Mutations in a nanobody against a DUF2250 domain protein

An arginine on one helix of the target, a DUF2250 domain-containing protein from Desulfurococcales, is the site's most distinctive residue, with all three CDRs and the framework of the starting nanobody gathered around it. Lysines and further arginines make the site strongly basic. Every structure and every verdict on binding here comes from computation, not experiment.

Target sequence: MPKAPTLDEVDIKILKAISEAEAEITCKEISEKTGINVRKIAAKMRKLTKMGLVERIEKGKYKITEEGKAKVS

Starting nanobody: QVQLVESGGGLVQSGDSLRLSCTASGRIADRYALGWYRQAPGKRRELVADIYNPRDIIYADSVKGRFTISRDNTKDTVYLQMNSLKPEDTAVYYCNALDVDTLEEYWGKGTQVTVSS

The predicted pose of the binder on its target:
Amino acid sequence: MPKAPTLDEVDIKILKAISEAEAEITCKEISEKTGINVRKIAAKMRKLTKMGLVERIEKGKYKITEEGKAKVS
Amino acid sequence: QVQLVESGGGLVQSGDSLRLSCTASGRIADRYALGWYRQAPGKRRELVADIYNPRDIIYADSVKGRFTISRDNTKDTVYLQMNSLKPEDTAVYYCNALDVDTLEEYWGKGTQVTVSS
């Protein structure tokens, strides 16, 4: 049976960091803000983007979506 | 596109040291996180070490204190110094580069490390 995607504590921490930026943010900047290893952030960003919680604006730059904001409000 | 070529593997005895090298086909400055993975027969591929910059380095618990990852961007090369090798370290070791902008990953073909008791 396929598992439904769920958000863990790391996912929430990343979403909060992106939301607090109030602008475009890079994986490098998220890593600096959260202390989370950049490779782990990359894996989570793939998941969060597929879920529609984060939007890739251009190469390397991400922005939180309205759905993503709802998850951390 | 990035091509990665590993070298330095071989057969050694328990307690020996080996140094793995992985050279990239292009400039790999701070755009890439570089890592070493390994896969033993019948096991899943596992992260051994990752380096993005000097303050963003991770090691698997099983290799902490014995292995050291480093990178030389002037040579487009990442190294894995493996000290105090154990038979449990026997695996194919793979180099990996993660483009932190595009999130694309690139893999080397692997190099065999065999540690006899």

Numbering is sequential along each chain, not by an antibody scheme. The central arginine, target Arg39, forms salt bridges with binder Asp50 and Glu105 and hydrogen bonds with binder Ala33, Tyr37 and Asn96. All mutations are in the binder, and each mutant is compared with the reference, the best design up to that point.

1. Grafting aspartate 56 to asparagine and isoleucine 58 to glutamate onto the starting design leaves its predicted grip about the same. In CDR2, Asn56 keeps a hydrogen bond to target Asn37 but trades the one to the target's Val38 backbone for one to its Ser31. Glu58 rests against target Asn37, as isoleucine does. The exchanges may balance, and the reference stands.

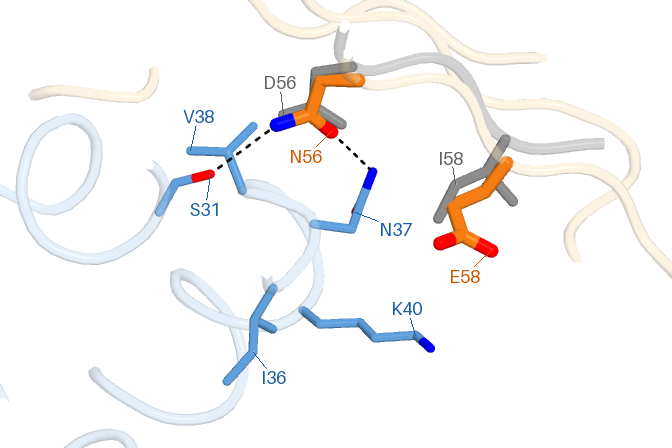
Aspartate 56 to asparagine and isoleucine 58 to glutamate near target Ser31, Asn37 and Val38, with old side chains gray, new ones orange and target residues blue. Throughout, dashed lines are the polar contacts of just the one model drawn; the text follows the consensus of the predictions, so the two can differ.

2. The expected effect on affinity of valine 100 to isoleucine with glutamate 105 to tyrosine, both in CDR3, is beneficial. Ile100 keeps the contact with target Val38. Tyr105 gives up salt bridges to target Arg39 and Arg46 and lies against Arg46 instead. A ring may suit arginine's flat guanidinium group better than an exposed charge does, though neither mutation is isolated here. Both enter the reference.

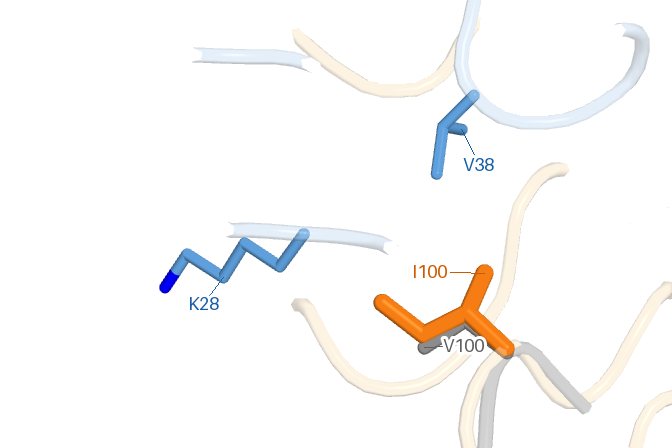
Valine 100 to isoleucine beside target Lys28 and Val38.

3. Threonine 102 to proline with tyrosine 105 to methionine is thought to leave the binder far less able to bind. In the reference, Thr102 grazes target Arg56 and Tyr105 lies against target Arg46; the mutant has no reliable modelled pose. Proline restricts the CDR3 backbone and methionine removes the ring, so either could be responsible.

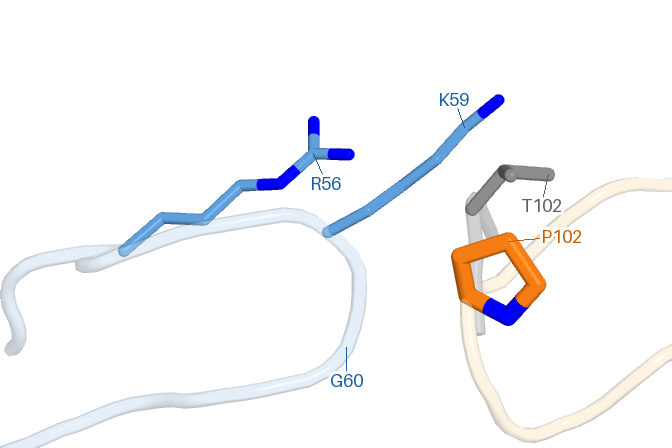
Threonine 102 to proline near target Arg56, Lys59 and Gly60.

4. Against the reference, the mutant combining isoleucine 58 to leucine, leucine 103 to aspartate and tyrosine 105 to tryptophan wins on predicted affinity. Leu58 adds target Lys40 to the Asn37 contact. Asp103 leaves target Ala42 and Arg46 to hydrogen bond with target Tyr62, while Trp105 spreads across target Arg39, Ala43 and Arg46. The broader coverage may outweigh losses elsewhere, including a salt bridge from binder Asp30 to target Lys28. All three carry forward, their separate shares unknown.

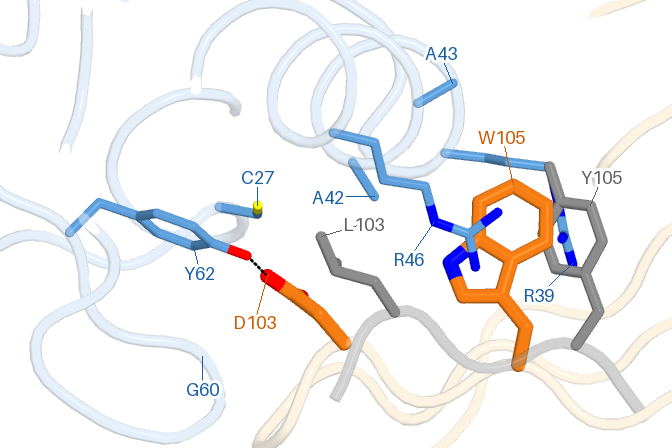
Leucine 103 to aspartate and tyrosine 105 to tryptophan among target Arg39, Ala43, Arg46 and Tyr62.

5. With threonine 102 to glutamate, the modelled interaction suffers. Glu102 gains a salt bridge to target Lys59 but loses threonine's backbone hydrogen bond to target Gly60. Binder Leu98 also leaves target Ala42, and binder Asp103 loses its hydrogen bond to target Tyr62. The new charge pair apparently does not pay for a rearranged CDR3.

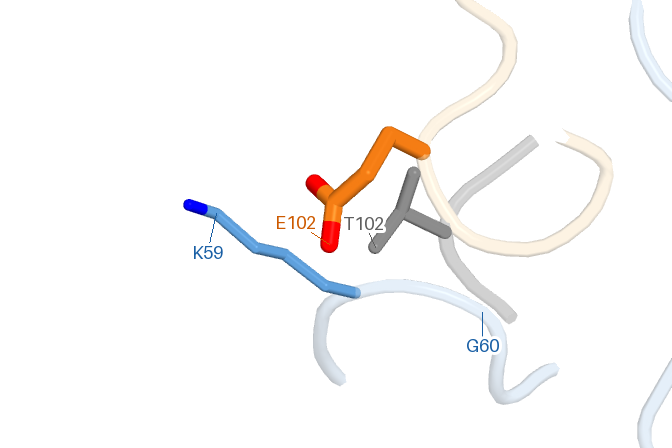
Threonine 102 to glutamate beside target Lys59 and Gly60.

6. Grafting tryptophan 105 to glutamate onto the reference greatly loosens its predicted grip. A salt bridge to target Arg39 replaces the ring's contacts with target Arg39, Ala43 and Arg46. Binder Asn96 loses contacts with that central arginine, and binder Leu98 leaves target Ala42. This single mutation suggests that covering the helix matters more here than matching its charge.

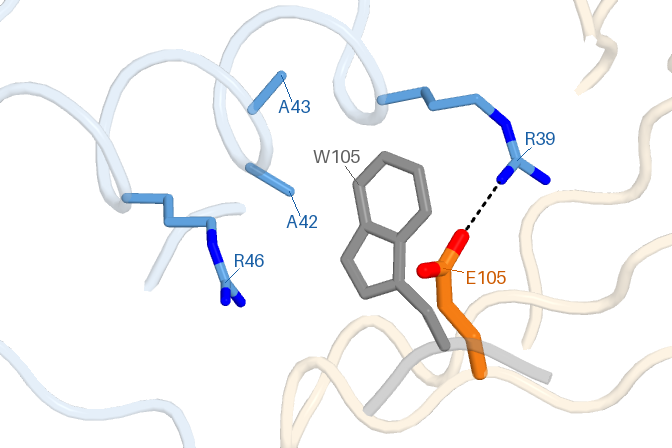
Tryptophan 105 to glutamate opposite target Arg39, Ala43 and Arg46.

7. The computed effect on affinity of leucine 34 to phenylalanine, tyrosine 52 to lysine and leucine 58 to serine is severely detrimental. Position 34, in CDR1, hardly meets the target either way. Lys52 loses tyrosine's contact with target Val38 and brings a positive charge near target Lys28, while little Ser58 only brushes target Asn37. Binder Asp56 also loses its hydrogen bonds, so CDR2 seems to disengage, though no one mutation can be blamed.

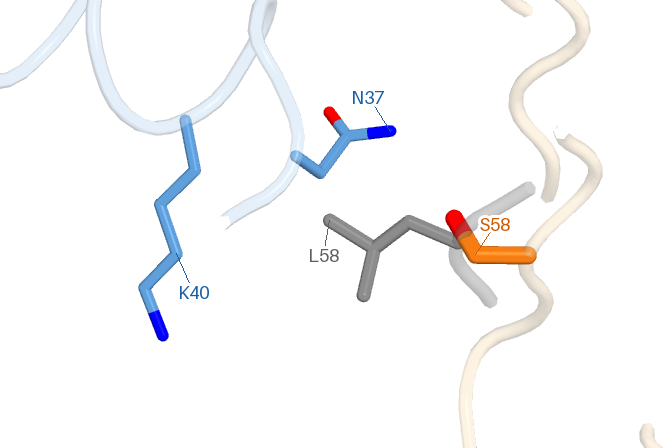
Leucine 58 to serine near target Asn37 and Lys40.

8. Leucine 34 to glutamate is predicted to leave the binder much less able to bind. Both side chains are marginal to target Arg39, yet binder Asn96 loses its packing and backbone hydrogen bond to that arginine. Position 34 usually points into a nanobody's core, where a charge could disturb the fold beneath the interface.

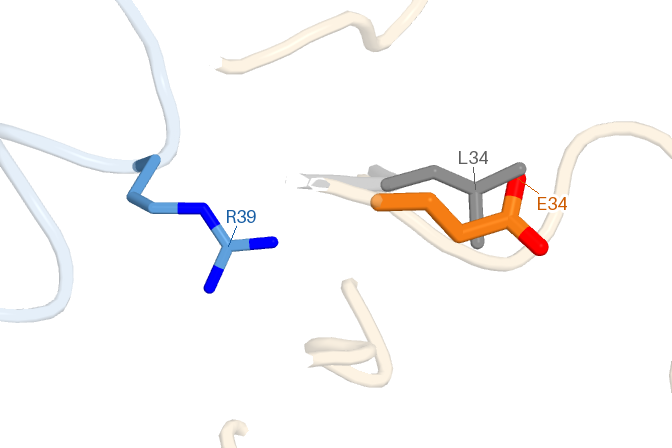
Leucine 34 to glutamate near target Arg39.

9. Against the reference, glycine 35 to tyrosine with aspartate 50 to glycine loses heavily on predicted affinity. No dependable pose emerges. Removing Asp50 takes away a salt bridge to target Arg39 and a hydrogen bond to target Asn37, and a ring at 35 could crowd the space that receives the arginine.

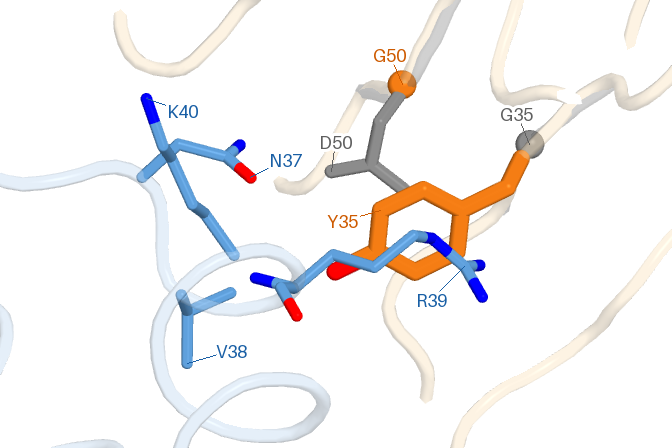
Glycine 35 to tyrosine and aspartate 50 to glycine, laid onto the earlier design's pose near target Asn37 and Arg39.

10. The predicted interaction suffers badly with threonine 102 to tyrosine. Threonine sits against target Lys59 and bonds backbone to backbone with target Gly60, whereas tyrosine only skims Lys59. As with glutamate here, binder Leu98 comes off target Ala42, which suggests that larger side chains unseat the loop.

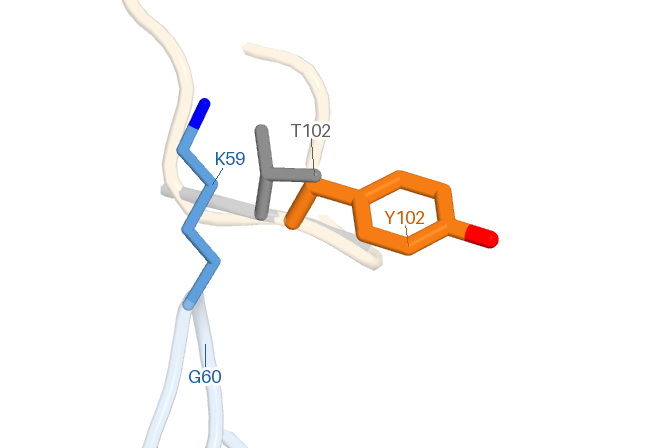
Threonine 102 to tyrosine beside target Lys59 and Gly60.

11. Grafting tyrosine 52 to proline onto the reference sharply loosens its expected grip. The mutant cannot be placed on the target with confidence. Proline removes the ring that covers target Val38 and may also distort CDR2, so lost contact and altered shape cannot be told apart.

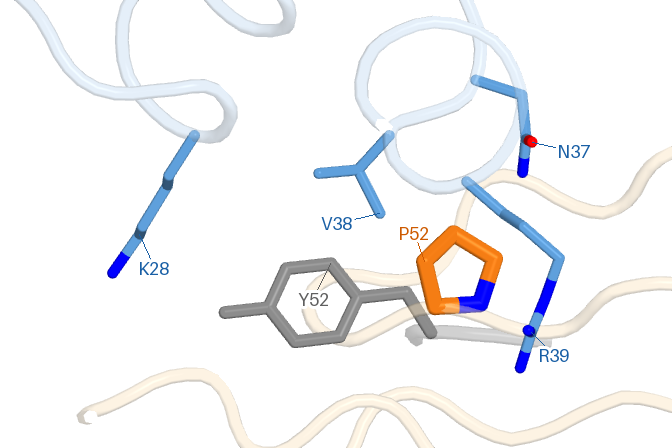
Tyrosine 52 to proline, laid onto the earlier design's pose near target Lys28 and Val38.

12. The predicted effect on affinity of tryptophan 105 to tyrosine is beneficial. Tyrosine gives up the contacts with target Arg39 and Ala43 but both lies against target Arg46 and hydrogen bonds to it. Binder Asp103 gains a backbone hydrogen bond to that same arginine, and binder Tyr37 recovers its bond to target Arg39. A ring with a polar tip seems to fit better than sheer bulk, and this mutant becomes the reference.

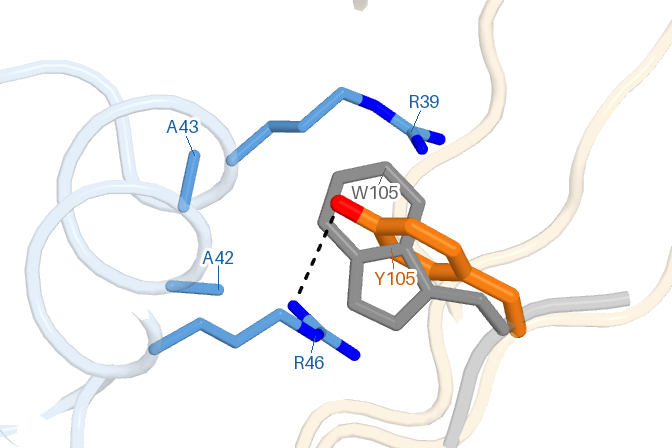
Tryptophan 105 to tyrosine opposite target Arg39, Ala43 and Arg46.

13. Leucine 58 to glutamate, aspartate 103 to leucine and tyrosine 105 to glutamine together are thought to leave the binder far less able to bind. Glu58 loses target Lys40, Leu103 trades target Tyr62 for packing against target Ala42 and Arg46, and Gln105 scarcely reaches either helix arginine. Binder Tyr37 and Leu47 also stop packing against target Arg39. The missing ring is a plausible cause, but it is not isolated.

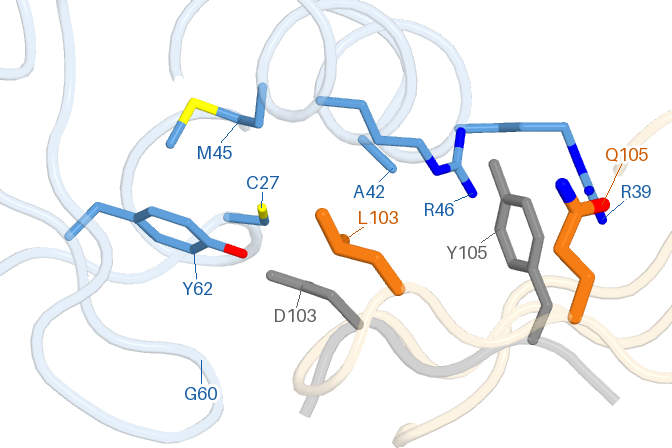
Aspartate 103 to leucine and tyrosine 105 to glutamine among target Arg39, Ala42, Arg46 and Tyr62.

14. Against the reference, glycine 35 to alanine with threonine 102 to valine loses by a wide margin on computed affinity. Ala35, like glycine, has little contact with target Arg39. Val102 still meets target Lys59 but lacks threonine's backbone hydrogen bond to target Arg56, and binder Asn96, Leu98 and Asp103 each lose a contact with the helix. Either the added methyl at 35 or the missing hydroxyl at 102 could shift the fit.

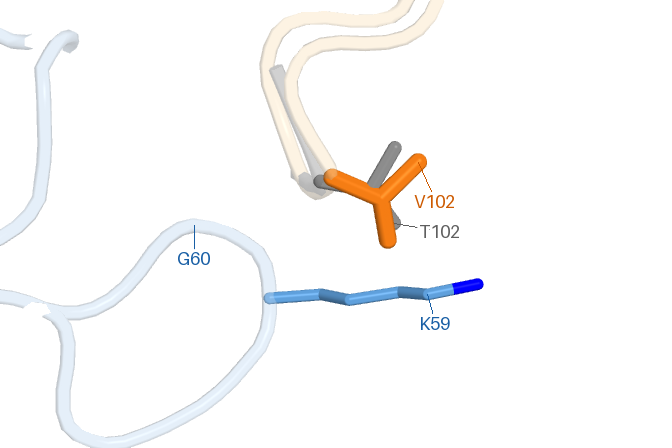
Threonine 102 to valine beside target Lys59 and Gly60.

15. With proline 54 to aspartate, the modelled interaction suffers greatly. Neither residue makes lasting contact with the target, so the contacts offer no explanation. Proline may help hold CDR2 in shape.

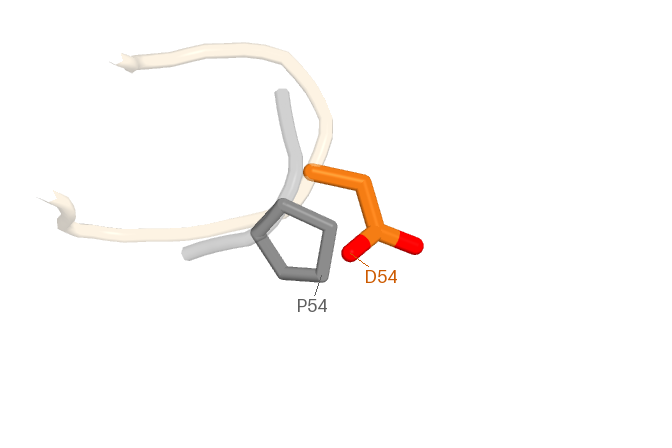
Proline 54 to aspartate, with no target residue close enough to be drawn.

16. Grafting alanine 33 to glutamine, glycine 35 to glutamate and tyrosine 52 to proline onto the reference drastically loosens its predicted grip. No trustworthy pose results. In the reference, the Ala33 backbone bonds to target Arg39, and Tyr52 covers target Lys28 and Val38. Proline 52 alone also leaves no reliable pose, so little can be inferred about the two CDR1 mutations.

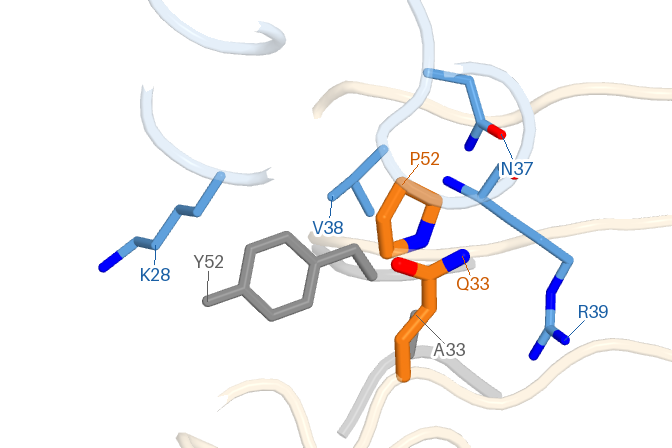
Alanine 33 to glutamine and tyrosine 52 to proline, laid onto the earlier design's pose near target Lys28, Val38 and Arg39.

17. The expected effect on affinity of leucine 58 to glutamate with tyrosine 105 to histidine is strongly detrimental. Glu58 keeps target Asn37 but loses Lys40, and the smaller His105 ring no longer engages target Arg46. Binder Tyr37, Asn96 and Leu98 also lose helix contacts. Glu58 is tolerated in mutant 1, which points toward histidine, although the background differs.

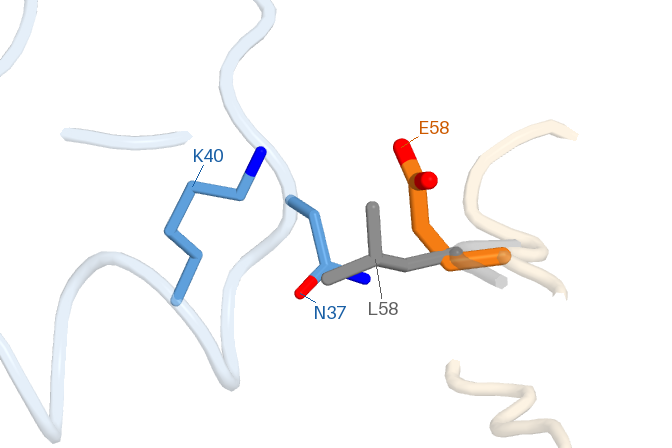
Leucine 58 to glutamate near target Asn37 and Lys40.

18. Leucine 58 to glutamine with aspartate 101 to tyrosine is predicted to leave the binder less able to bind. Gln58 gains a hydrogen bond to target Asn37 but loses contact with target Lys40. Tyr101, like aspartate, only grazes the target's Lys59 and Gly60. The cost may lie in reduced packing at 58 or in removing a negative charge near lysine.

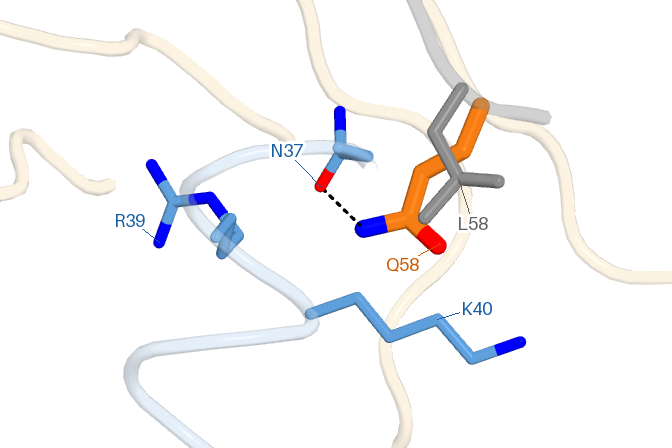
Leucine 58 to glutamine near target Asn37, Arg39 and Lys40.

The best design is mutant 12, which differs from the start at binder Leu58, Ile100, Asp103 and Tyr105. Its modelled interface is confident, and it is predicted to bind far better than the starting nanobody.

Final sequence: QVQLVESGGGLVQSGDSLRLSCTASGRIADRYALGWYRQAPGKRRELVADIYNPRDILYADSVKGRFTISRDNTKDTVYLQMNSLKPEDTAVYYCNALDIDTDEYYWGKGTQVTVSS

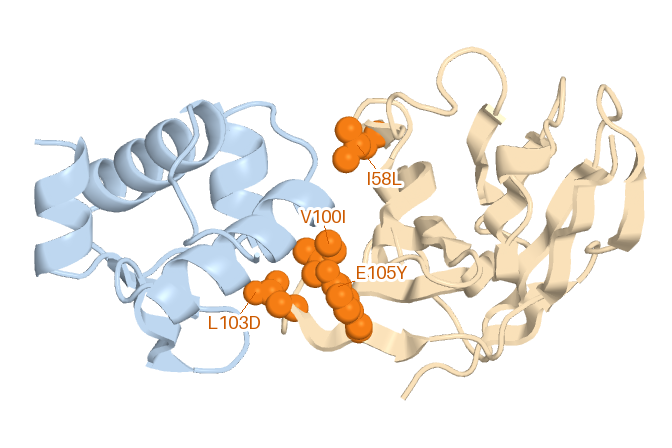
The final complex, with the target pale blue, the binder pale orange and side chains that differ from the start as orange spheres.

The predictions favor a binder that encloses target Arg39, with the Asp50 salt bridge, hydrogen bonds from Ala33, Tyr37 and Asn96, and packing from Leu47 and Leu98. Around that center, they favor binder Tyr52 and Ile100 over target Lys28 and Val38, binder Asp56 bonding to target Asn37, and binder Leu58 reaching target Lys40. In CDR3, they favor a small threonine at 102 beside target Lys59, aspartate at 103 against target Tyr62, and an aromatic side chain at 105, preferably tyrosine, on target Arg46. The preferences at 58, 100 and 103 rest only on combined mutations.

The predictions argue against adding acids simply because the site is basic, since glutamate at 102 or 105 makes a salt bridge and still lowers expected affinity. They also disfavor bulk at 102, proline at 52, and an acid in place of Leu34 or Pro54, which probably support the binder's shape. Gly35 is safest left alone, though it is never changed by itself.